Side-chain replacements in a nanobody against 5-carboxymethyl-2-hydroxymuconate Delta-isomerase

The target is 5-carboxymethyl-2-hydroxymuconate Delta-isomerase, a bacterial enzyme from Rhodobacterales. The site considered here is a mostly helical surface with adjoining loop residues.

Target sequence: MPHIVIEYFTETPLDRQALLQTALDTAADSGVMNRDDIKVRLLPAEAILLGDGRKSFMHVTISMLTGRTDAAKLGLAQAMTGALRVLCPQVGGISTDIRDMNPECYKKSLID

The binder is a nanobody (VHH) of 119 residues, with the starting sequence: QVQLQESGGGLVQAGGSLRLSCAASERLFNIIFRGWYRQAPGKEREFVATIFSTGRLLYADSVKGRFTISRDNAKNTVYLQMNSLKPEDTAVYYCAALIDEGDIDRRYWGQGTQVTVSS

Folding the sequences together gives this model.
């Protein structure tokens, strides 16, 4: 039940729908999760100060149930970072982190 | 250092076609993607088309169905076939490559080639 959170700050507006769709498609094509389970959202930062002097960033956190190998998780992180770099040529830094969720402590409720 | 060189730009009438080429100075290893971007005067550089190392393709909505990206790995070259050109396609076109260099991914740009579409 993956959650994908894209935290970012950019100096010029992004195509937010293209970002969301690309992140969803990239994760769905990775082979480690099902498209219908993916939840993607954007979280803009109000302000930033980056130690290397860059003026923009994008950081993706992908939370998914445990059980994948480190190699599969790294492959997903590489694919996500690369796909977002395609759409975001002017963003200073782009990074992706994969976090395991404990299936014994995860619940969801859906409506029709 | 990897150097990318575009060619094939020029002046063309609306409805016409051009084929852009982007040659790399050396064989590229660990490619994440190769692609095309463009920049019109007064605008930011924008995405046009990408081919990932896996062969997966991605296009900007504005060019879908008109532009085709392809590659020839033996020649270290990617191509952009541009059909049904419109005046709004007028821009400097840049090729790009993203390379996995271990701890970071490194991006390389070409110098750009001008495409001008007259009405």
């Amino acid at each position: 039940m993956p959650h994908i959170v894209i935290e970012y700050f950019t100096e010029t507006p992004l195509d937010r729908q293209a970002l969301l769709q690309t992140a969803l498609d990239t994760a769905a094509d990775s082979g480690v999760m099902n498209r219908d389970d993916i939840k993607v959202r954007l979280l803009p930062a109000e302000a930033i100060l980056l130690g290397d002097g860059r003026k923009s960033f994008m950081h993706v956190t992908i939370s998914m149930l445990t059980g994948r190998t480190d190699a599969a998780k790294l492959g997903l992180a590489q694919a996500m970072t690369g796909a977002l770099r395609v759409l975001c040529p002017q963003v200073g830094g782009i990074s992706t982190d994969i976090r395991d969720m404990n299936p014994e402590c995860y619940k969801k409720s859906l409506i029709d | 250092q990897v150097q990318l060189q575009e060619s094939g730009g020029g002046l063309v009438q609306a409805g016409g076609s051009l084929r852009l080429s982007c040659a790399a100075s050396e064989r590229l290893f660990n490619i994440i993607f190769r692609g095309w971007y463009r920049q019109a005067p007064g605008k930011e550089r924008e995405f046009v088309a990408t081919i990932f190392s896996t062969g997966r393709l991605l296009y900007a909505d504005s060019v879908k169905g008109r532009f085709t990206i392809s590659r020839d790995n033996a020649k270290n070259t990617v191509y952009l076939q541009m059909n049904s050109l419109k005046p709004e396609d007028t821009a400097v076109y840049y090729c790009a490559a993203l390379i996995d260099e271990g701890d970071i991914d490194r991006r390389y740009w070409g110098q750009g080639t001008q495409v001008t579409v007259s009405s």

Numbering is sequential along each chain and follows no antibody convention. Every complex described is a computed model, and every binding outcome is a prediction drawn from those models, with nothing measured. Each candidate is made from and compared with the parent sequence, meaning the best design up to that point. The starting nanobody cannot be placed reliably on the target.

(1) The first candidate carries Arg56Thr, and predicted binding worsens. The replacement exchanges a long, positively charged side chain in the binder's CDR2 loop for a short, neutral one. Neither complex is modelled with enough certainty to identify a lost contact, and Arg56 stays.

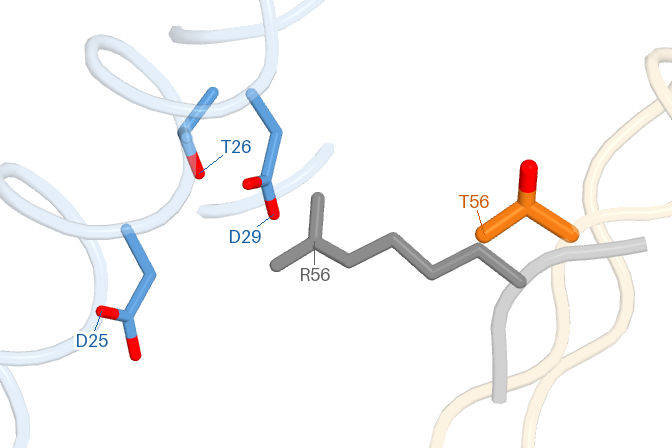
Arg56Thr, with the old side chain in gray, the new one in orange, and target Asp25, Thr26 and Asp29 in blue. The close-ups each come from a single predicted structure, whose polar contacts are dashed; a bond that most other predictions lack is treated as absent in the text.

(2) Judged against the parent sequence, the Phe52Tyr candidate's predicted hold on the target is looser. Tyrosine adds only a hydroxyl to this CDR2 ring, but without a dependable placement for either design, the cost has no structural explanation. Phe52 is retained.

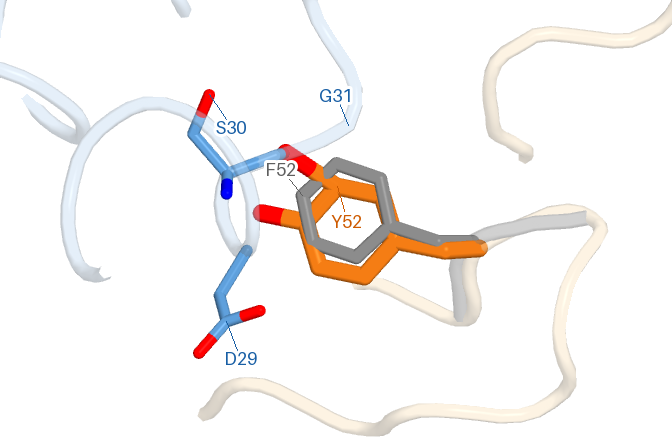
Phe52Tyr with target Asp29, Ser30 and Gly31, the old binder superposed on the new pose.

(3) For Leu98Glu, the prediction is impaired binding. A hydrophobic residue in CDR3 becomes acidic, and the binder's position remains uncertain. The loss of nonpolar surface may matter, although no contact demonstrates this, and the parent sequence is unchanged.

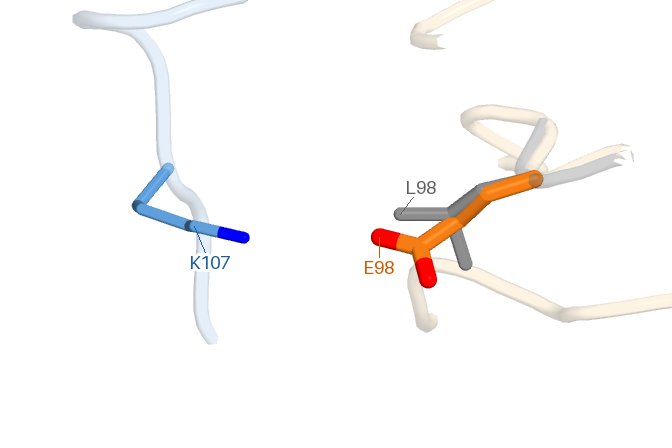
Leu98Glu with target Lys107, the old binder superposed on the new pose.

(4) The Leu98Asp candidate is expected to bind the target worse. The shorter acid also leaves the complex unresolved. Since both acids fare poorly, charge or lost hydrophobicity is a likelier cause than side-chain length, and Leu98 is kept.

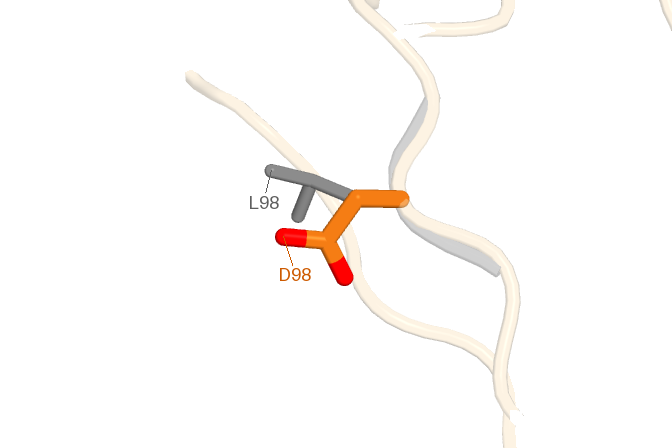
Leu98Asp, the old binder superposed on the new pose, with no target residue near enough to draw.

(5) With Arg56Leu, computed binding worsens. No trustworthy contacts are available before or after the replacement. Leucine and threonine differ in size and polarity, yet both remove the positive charge, which suggests that the charge is useful here. Arg56 again stays.

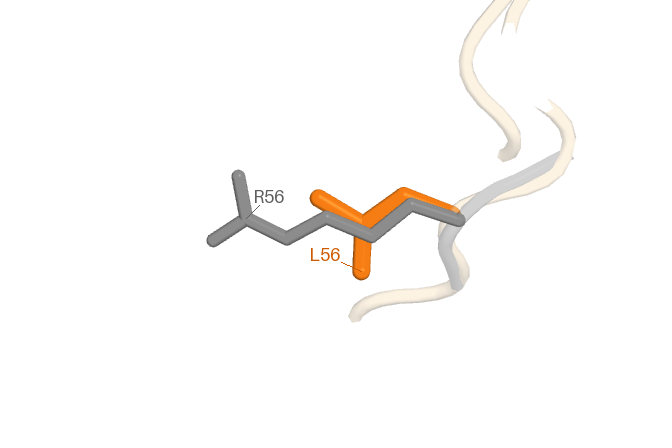
Arg56Leu, the old binder overlaid on the new pose, with no target residue in drawing range.

(6) Relative to the parent sequence, the Phe33Asp candidate's modelled hold is looser. A large aromatic side chain in CDR1 gives way to a small acid that is costly to bury. The binder's orientation is still undefined, so contacts cannot test that explanation, and the replacement is dropped.

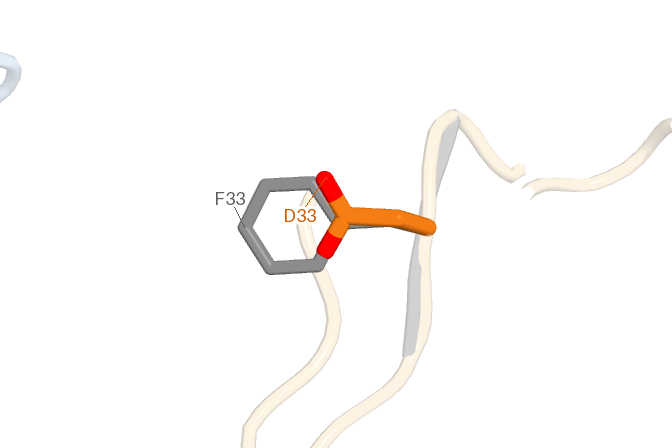
Phe33Asp, the old binder overlaid on the new pose, with no target residue close enough to show.

(7) For Phe33Tyr+Phe52Glu+Arg56Tyr, the forecast is an impairment. Together these replacements add a hydroxyl in CDR1 and make CDR2 more negative, without producing a credible binding arrangement. Their individual effects cannot be separated, and none is carried forward.

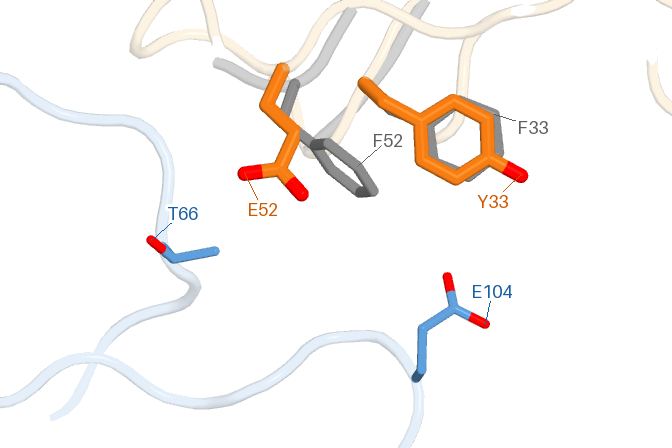
Phe33Tyr and Phe52Glu with target Thr66 and Glu104, the old binder superposed on the new pose.

(8) The Leu58Met candidate is predicted to bind the target better. The previously uncertain complex now takes a well-defined form, with Met58 of CDR2 resting against target Val86 and Leu87. Methionine is longer and more flexible than leucine, and may reach this hydrophobic patch more easily. This candidate becomes the parent sequence.

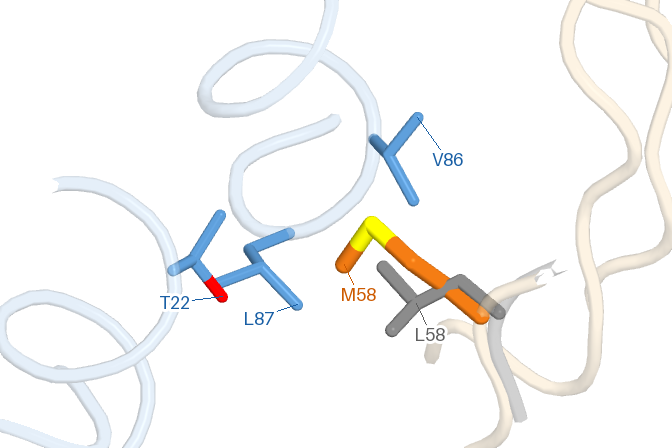
Leu58Met with target Thr22, Val86 and Leu87.

(9) The replacement examined here is Phe33Glu, and predicted binding worsens greatly. In the parent sequence, Phe33 lies against target Gly82, Arg85 and Val86, whereas with glutamate the binder can no longer be placed reliably. Glycine leaves room on a helix surface that a ring can cover, and an acid apparently cannot substitute, even with an arginine nearby. This agrees with Phe33Asp, and Phe33 is retained.

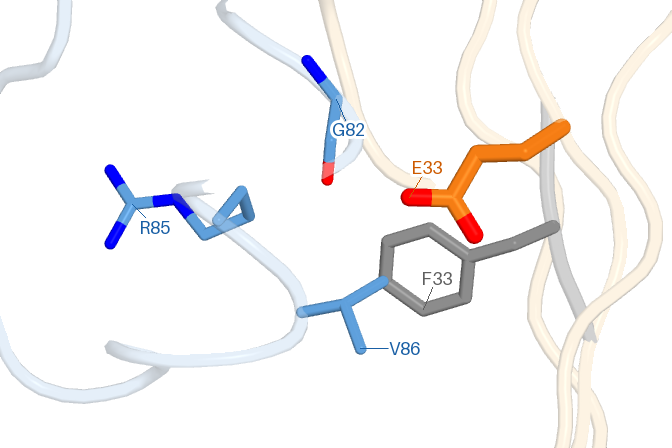
Phe33Glu with target Gly82, Arg85 and Val86.

(10) Judged against the parent sequence, the Arg56Lys candidate's predicted hold is neither firmer nor looser. Arginine forms a hydrogen bond to target Thr26 and a salt bridge with target Asp29. Lysine keeps only the salt bridge, and binder Ile32 also loses touch with target Gln78. Alongside the threonine and leucine results, this implies that positive charge matters more than the hydrogen bond. The parent sequence keeps Arg56.

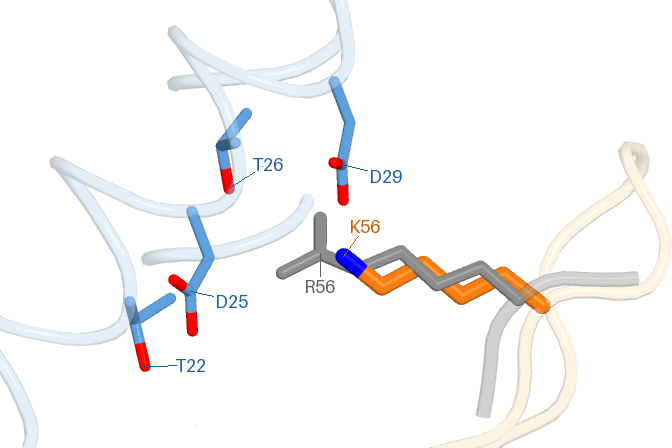
Arg56Lys with target Thr22, Asp25, Thr26 and Asp29.

(11) For Met58Trp, the prediction is essentially unchanged binding. Methionine touches target Val86 and Leu87, while tryptophan touches only Val86, and the binder's framework Phe47 also parts from Leu87. The larger nonpolar surface may offset these losses, which would fit a position that favors hydrophobic reach. Met58 is kept.

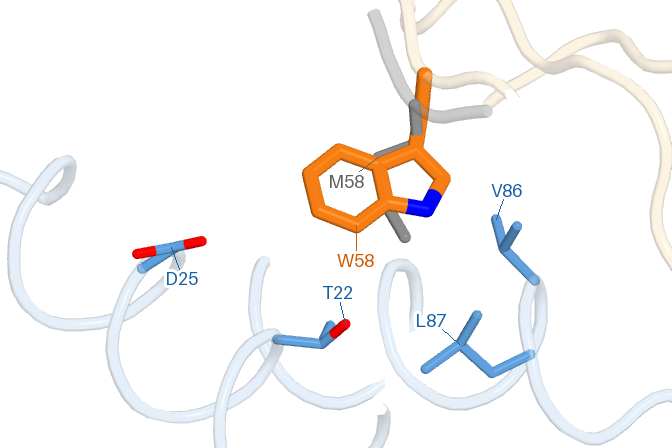
Met58Trp with target Thr22, Asp25, Val86 and Leu87.

(12) The Phe52Leu candidate is expected to bind worse. Phe52 covers target Gly82, Ala83 and Val86, and with leucine the complex loses its defined arrangement. Hydrophobicity alone therefore seems insufficient, perhaps because a flat ring fits over these small helical residues better than a branched chain does. The replacement is discarded.

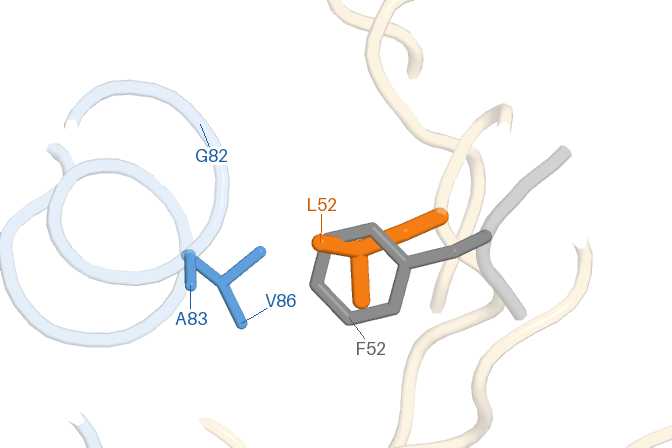
Phe52Leu with target Gly82, Ala83 and Val86.

(13) With Ile32Asn, computed binding improves greatly. At this CDR1 position, isoleucine leans against target Gln78, whereas asparagine forms a hydrogen bond to that residue's backbone. Binder Met58 meanwhile loses contact with target Val86. A small amide is well suited to an accessible backbone group, although the new bond need not account for the size of the gain. This candidate becomes the parent sequence.

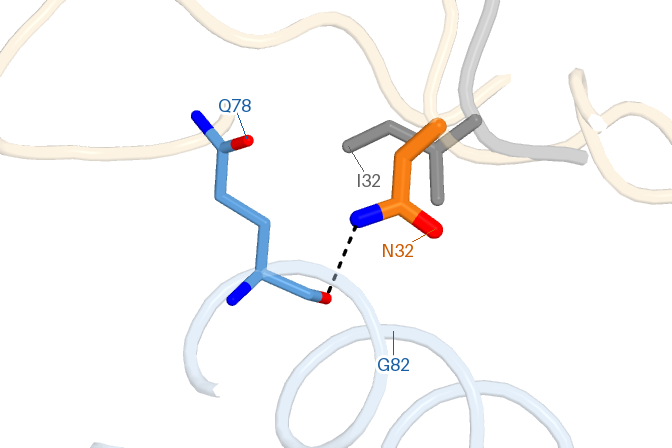
Ile32Asn with target Gln78 and Gly82.

(14) Compared with the parent sequence, the Arg107Leu candidate's modelled hold is firmer. Arg107 in CDR3 hydrogen-bonds to the backbone of target Pro89, but also brings its positive charge close to target Arg85. Leucine gives up the bond, removes the charge and makes nonpolar contact with Pro89. Relief of repulsion plausibly outweighs the lost bond, and Leu107 is carried forward.

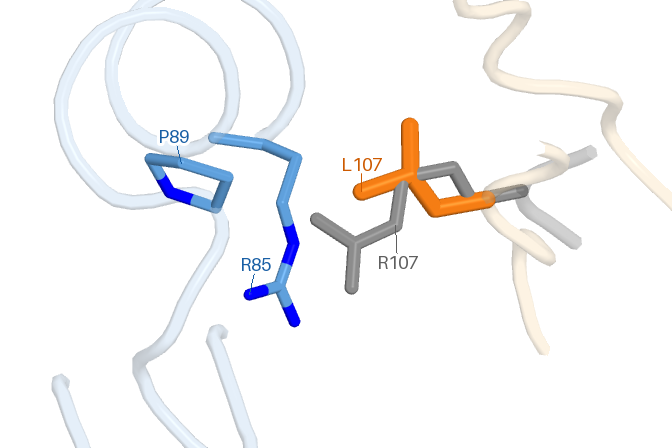
Arg107Leu with target Arg85 and Pro89.

(15) For Phe52Tyr in the present parent sequence, the prediction is a large impairment. Both rings contact target Ala83 and Val86, so the contacts do not explain the difference. One possibility is that the hydroxyl is poorly accommodated on this nonpolar surface. The direction matches candidate 2, and Phe52 stays.

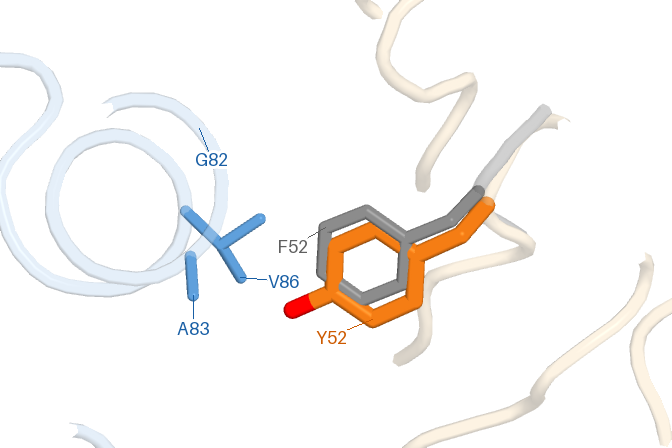
Phe52Tyr with target Gly82, Ala83 and Val86.

(16) The Asn32Ile candidate, a reversion, is predicted to bind about equally well. The hydrogen bond to the target Gln78 backbone disappears, and isoleucine finds no lasting partner. Binder Phe47, Phe52 and Met58 gain contacts with target Leu87, Gly82 and Ala83, respectively, while binder Phe33 leaves Gly82 and binder Arg56 loses its salt bridge to target Asp29. These shifts may compensate for one another. The advantage of asparagine thus appears to depend on the surrounding sequence, which now includes Leu107. Asn32 remains in the parent sequence.

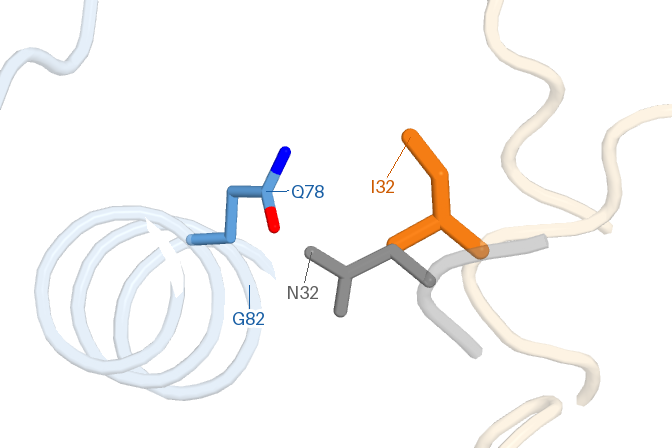
Asn32Ile with target Gln78 and Gly82.

(17) The replacements examined here are Asp103Ile+Ile104Val+Asp105Gly, and predicted binding improves. None of these CDR3 positions engages the target consistently before or after, and binder Leu107 loses its contact with target Pro89, so the contacts leave the gain unexplained. Removing two acids and introducing a glycine could act through the loop's charge or conformation, but no single replacement can be credited. All three enter the parent sequence.

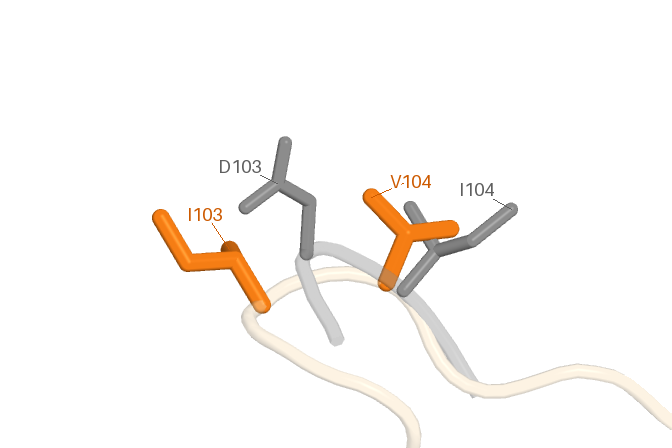
Asp103Ile and Ile104Val, with no target residue near enough to draw.

(18) Judged against the parent sequence, the Ile-restoring Asn32Ile+Ser53Asn+Ile99Leu candidate's predicted hold is looser. Position 32 trades its hydrogen bond with the target Gln78 backbone for simple contact with that residue, while positions 53 in CDR2 and 99 in CDR3 have no persistent target partner in either form. Binder Phe47 and Phe52 gain contacts with target Leu87 and Gly82, respectively, and binder Asp100 gains a hydrogen bond to Gln78. Added contacts evidently do not guarantee a better prediction. The neutral result of Asn32Ile alone points toward the other replacements or their combination, although the parent sequence has since changed. None is adopted.

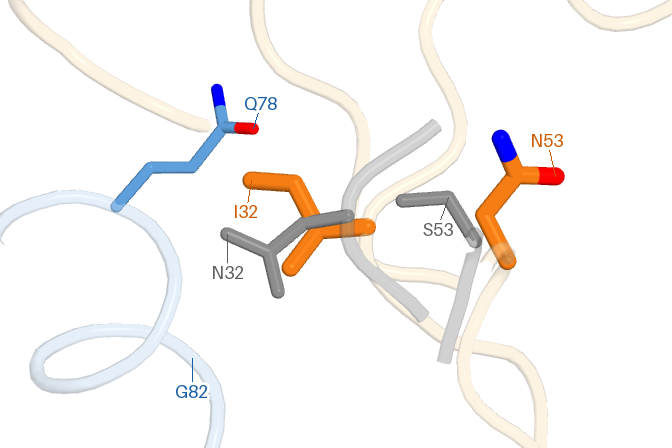
Asn32Ile and Ser53Asn with target Gln78 and Gly82.

The best design overall is candidate 17, which differs from the start by Ile32Asn+Leu58Met+Asp103Ile+Ile104Val+Asp105Gly+Arg107Leu. It is predicted to bind far better than the starting nanobody, and its interface is modelled with confidence.

Final sequence: QVQLQESGGGLVQAGGSLRLSCAASERLFNINFRGWYRQAPGKEREFVATIFSTGRLMYADSVKGRFTISRDNAKNTVYLQMNSLKPEDTAVYYCAALIDEGIVGRLYWGQGTQVTVSS

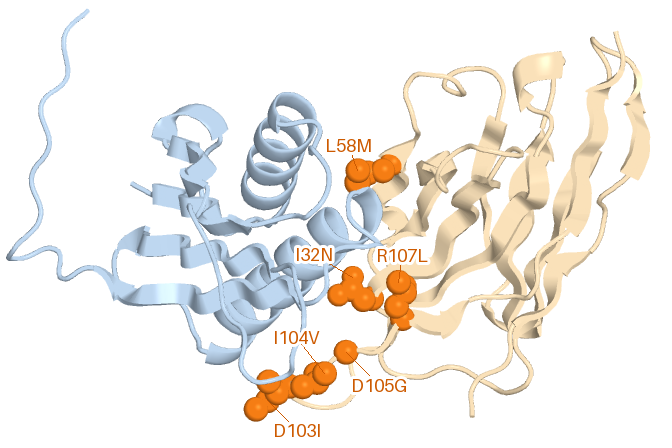
The whole final complex, with the target in pale blue, the binder in pale orange, and side chains that differ from the start as orange spheres.

The predictions favor a binder that covers the target helix from Gly82 to Leu87 with aromatic and other nonpolar side chains. At the center, binder Phe33 lies over target Gly82, Arg85 and Val86, and binder Phe52 over target Ala83 and Val86. Phenylalanine is the preferred residue among those tried at both positions. Binder position 58 suits a hydrophobic side chain with reach: methionine meets target Thr22 and Leu87 in the final model, and tryptophan fares similarly. Binder Leu98 rests against target Arg85. Several binder residues that are never varied complete the surface. Phe47 and Thr50 touch target Val86, framework Tyr37 hydrogen-bonds to the Val86 backbone while contacting Val86 and Pro89, and framework Trp109 also meets Pro89.

Around this core, the predictions favor a positive residue, arginine or lysine, at binder position 56 opposite target Asp29, and an uncharged residue such as leucine at binder position 107. Asparagine at binder position 32 offers a hydrogen bond to the target Gln78 backbone, with a benefit that depends on context. In CDR3, Ile103, Val104 and Gly105 are favored as a group, for reasons the contacts do not reveal. The models argue against acids at binder positions 33 and 98, leucine or tyrosine at 52, loss of the positive charge at 56, and a positive charge placed beside target Arg85.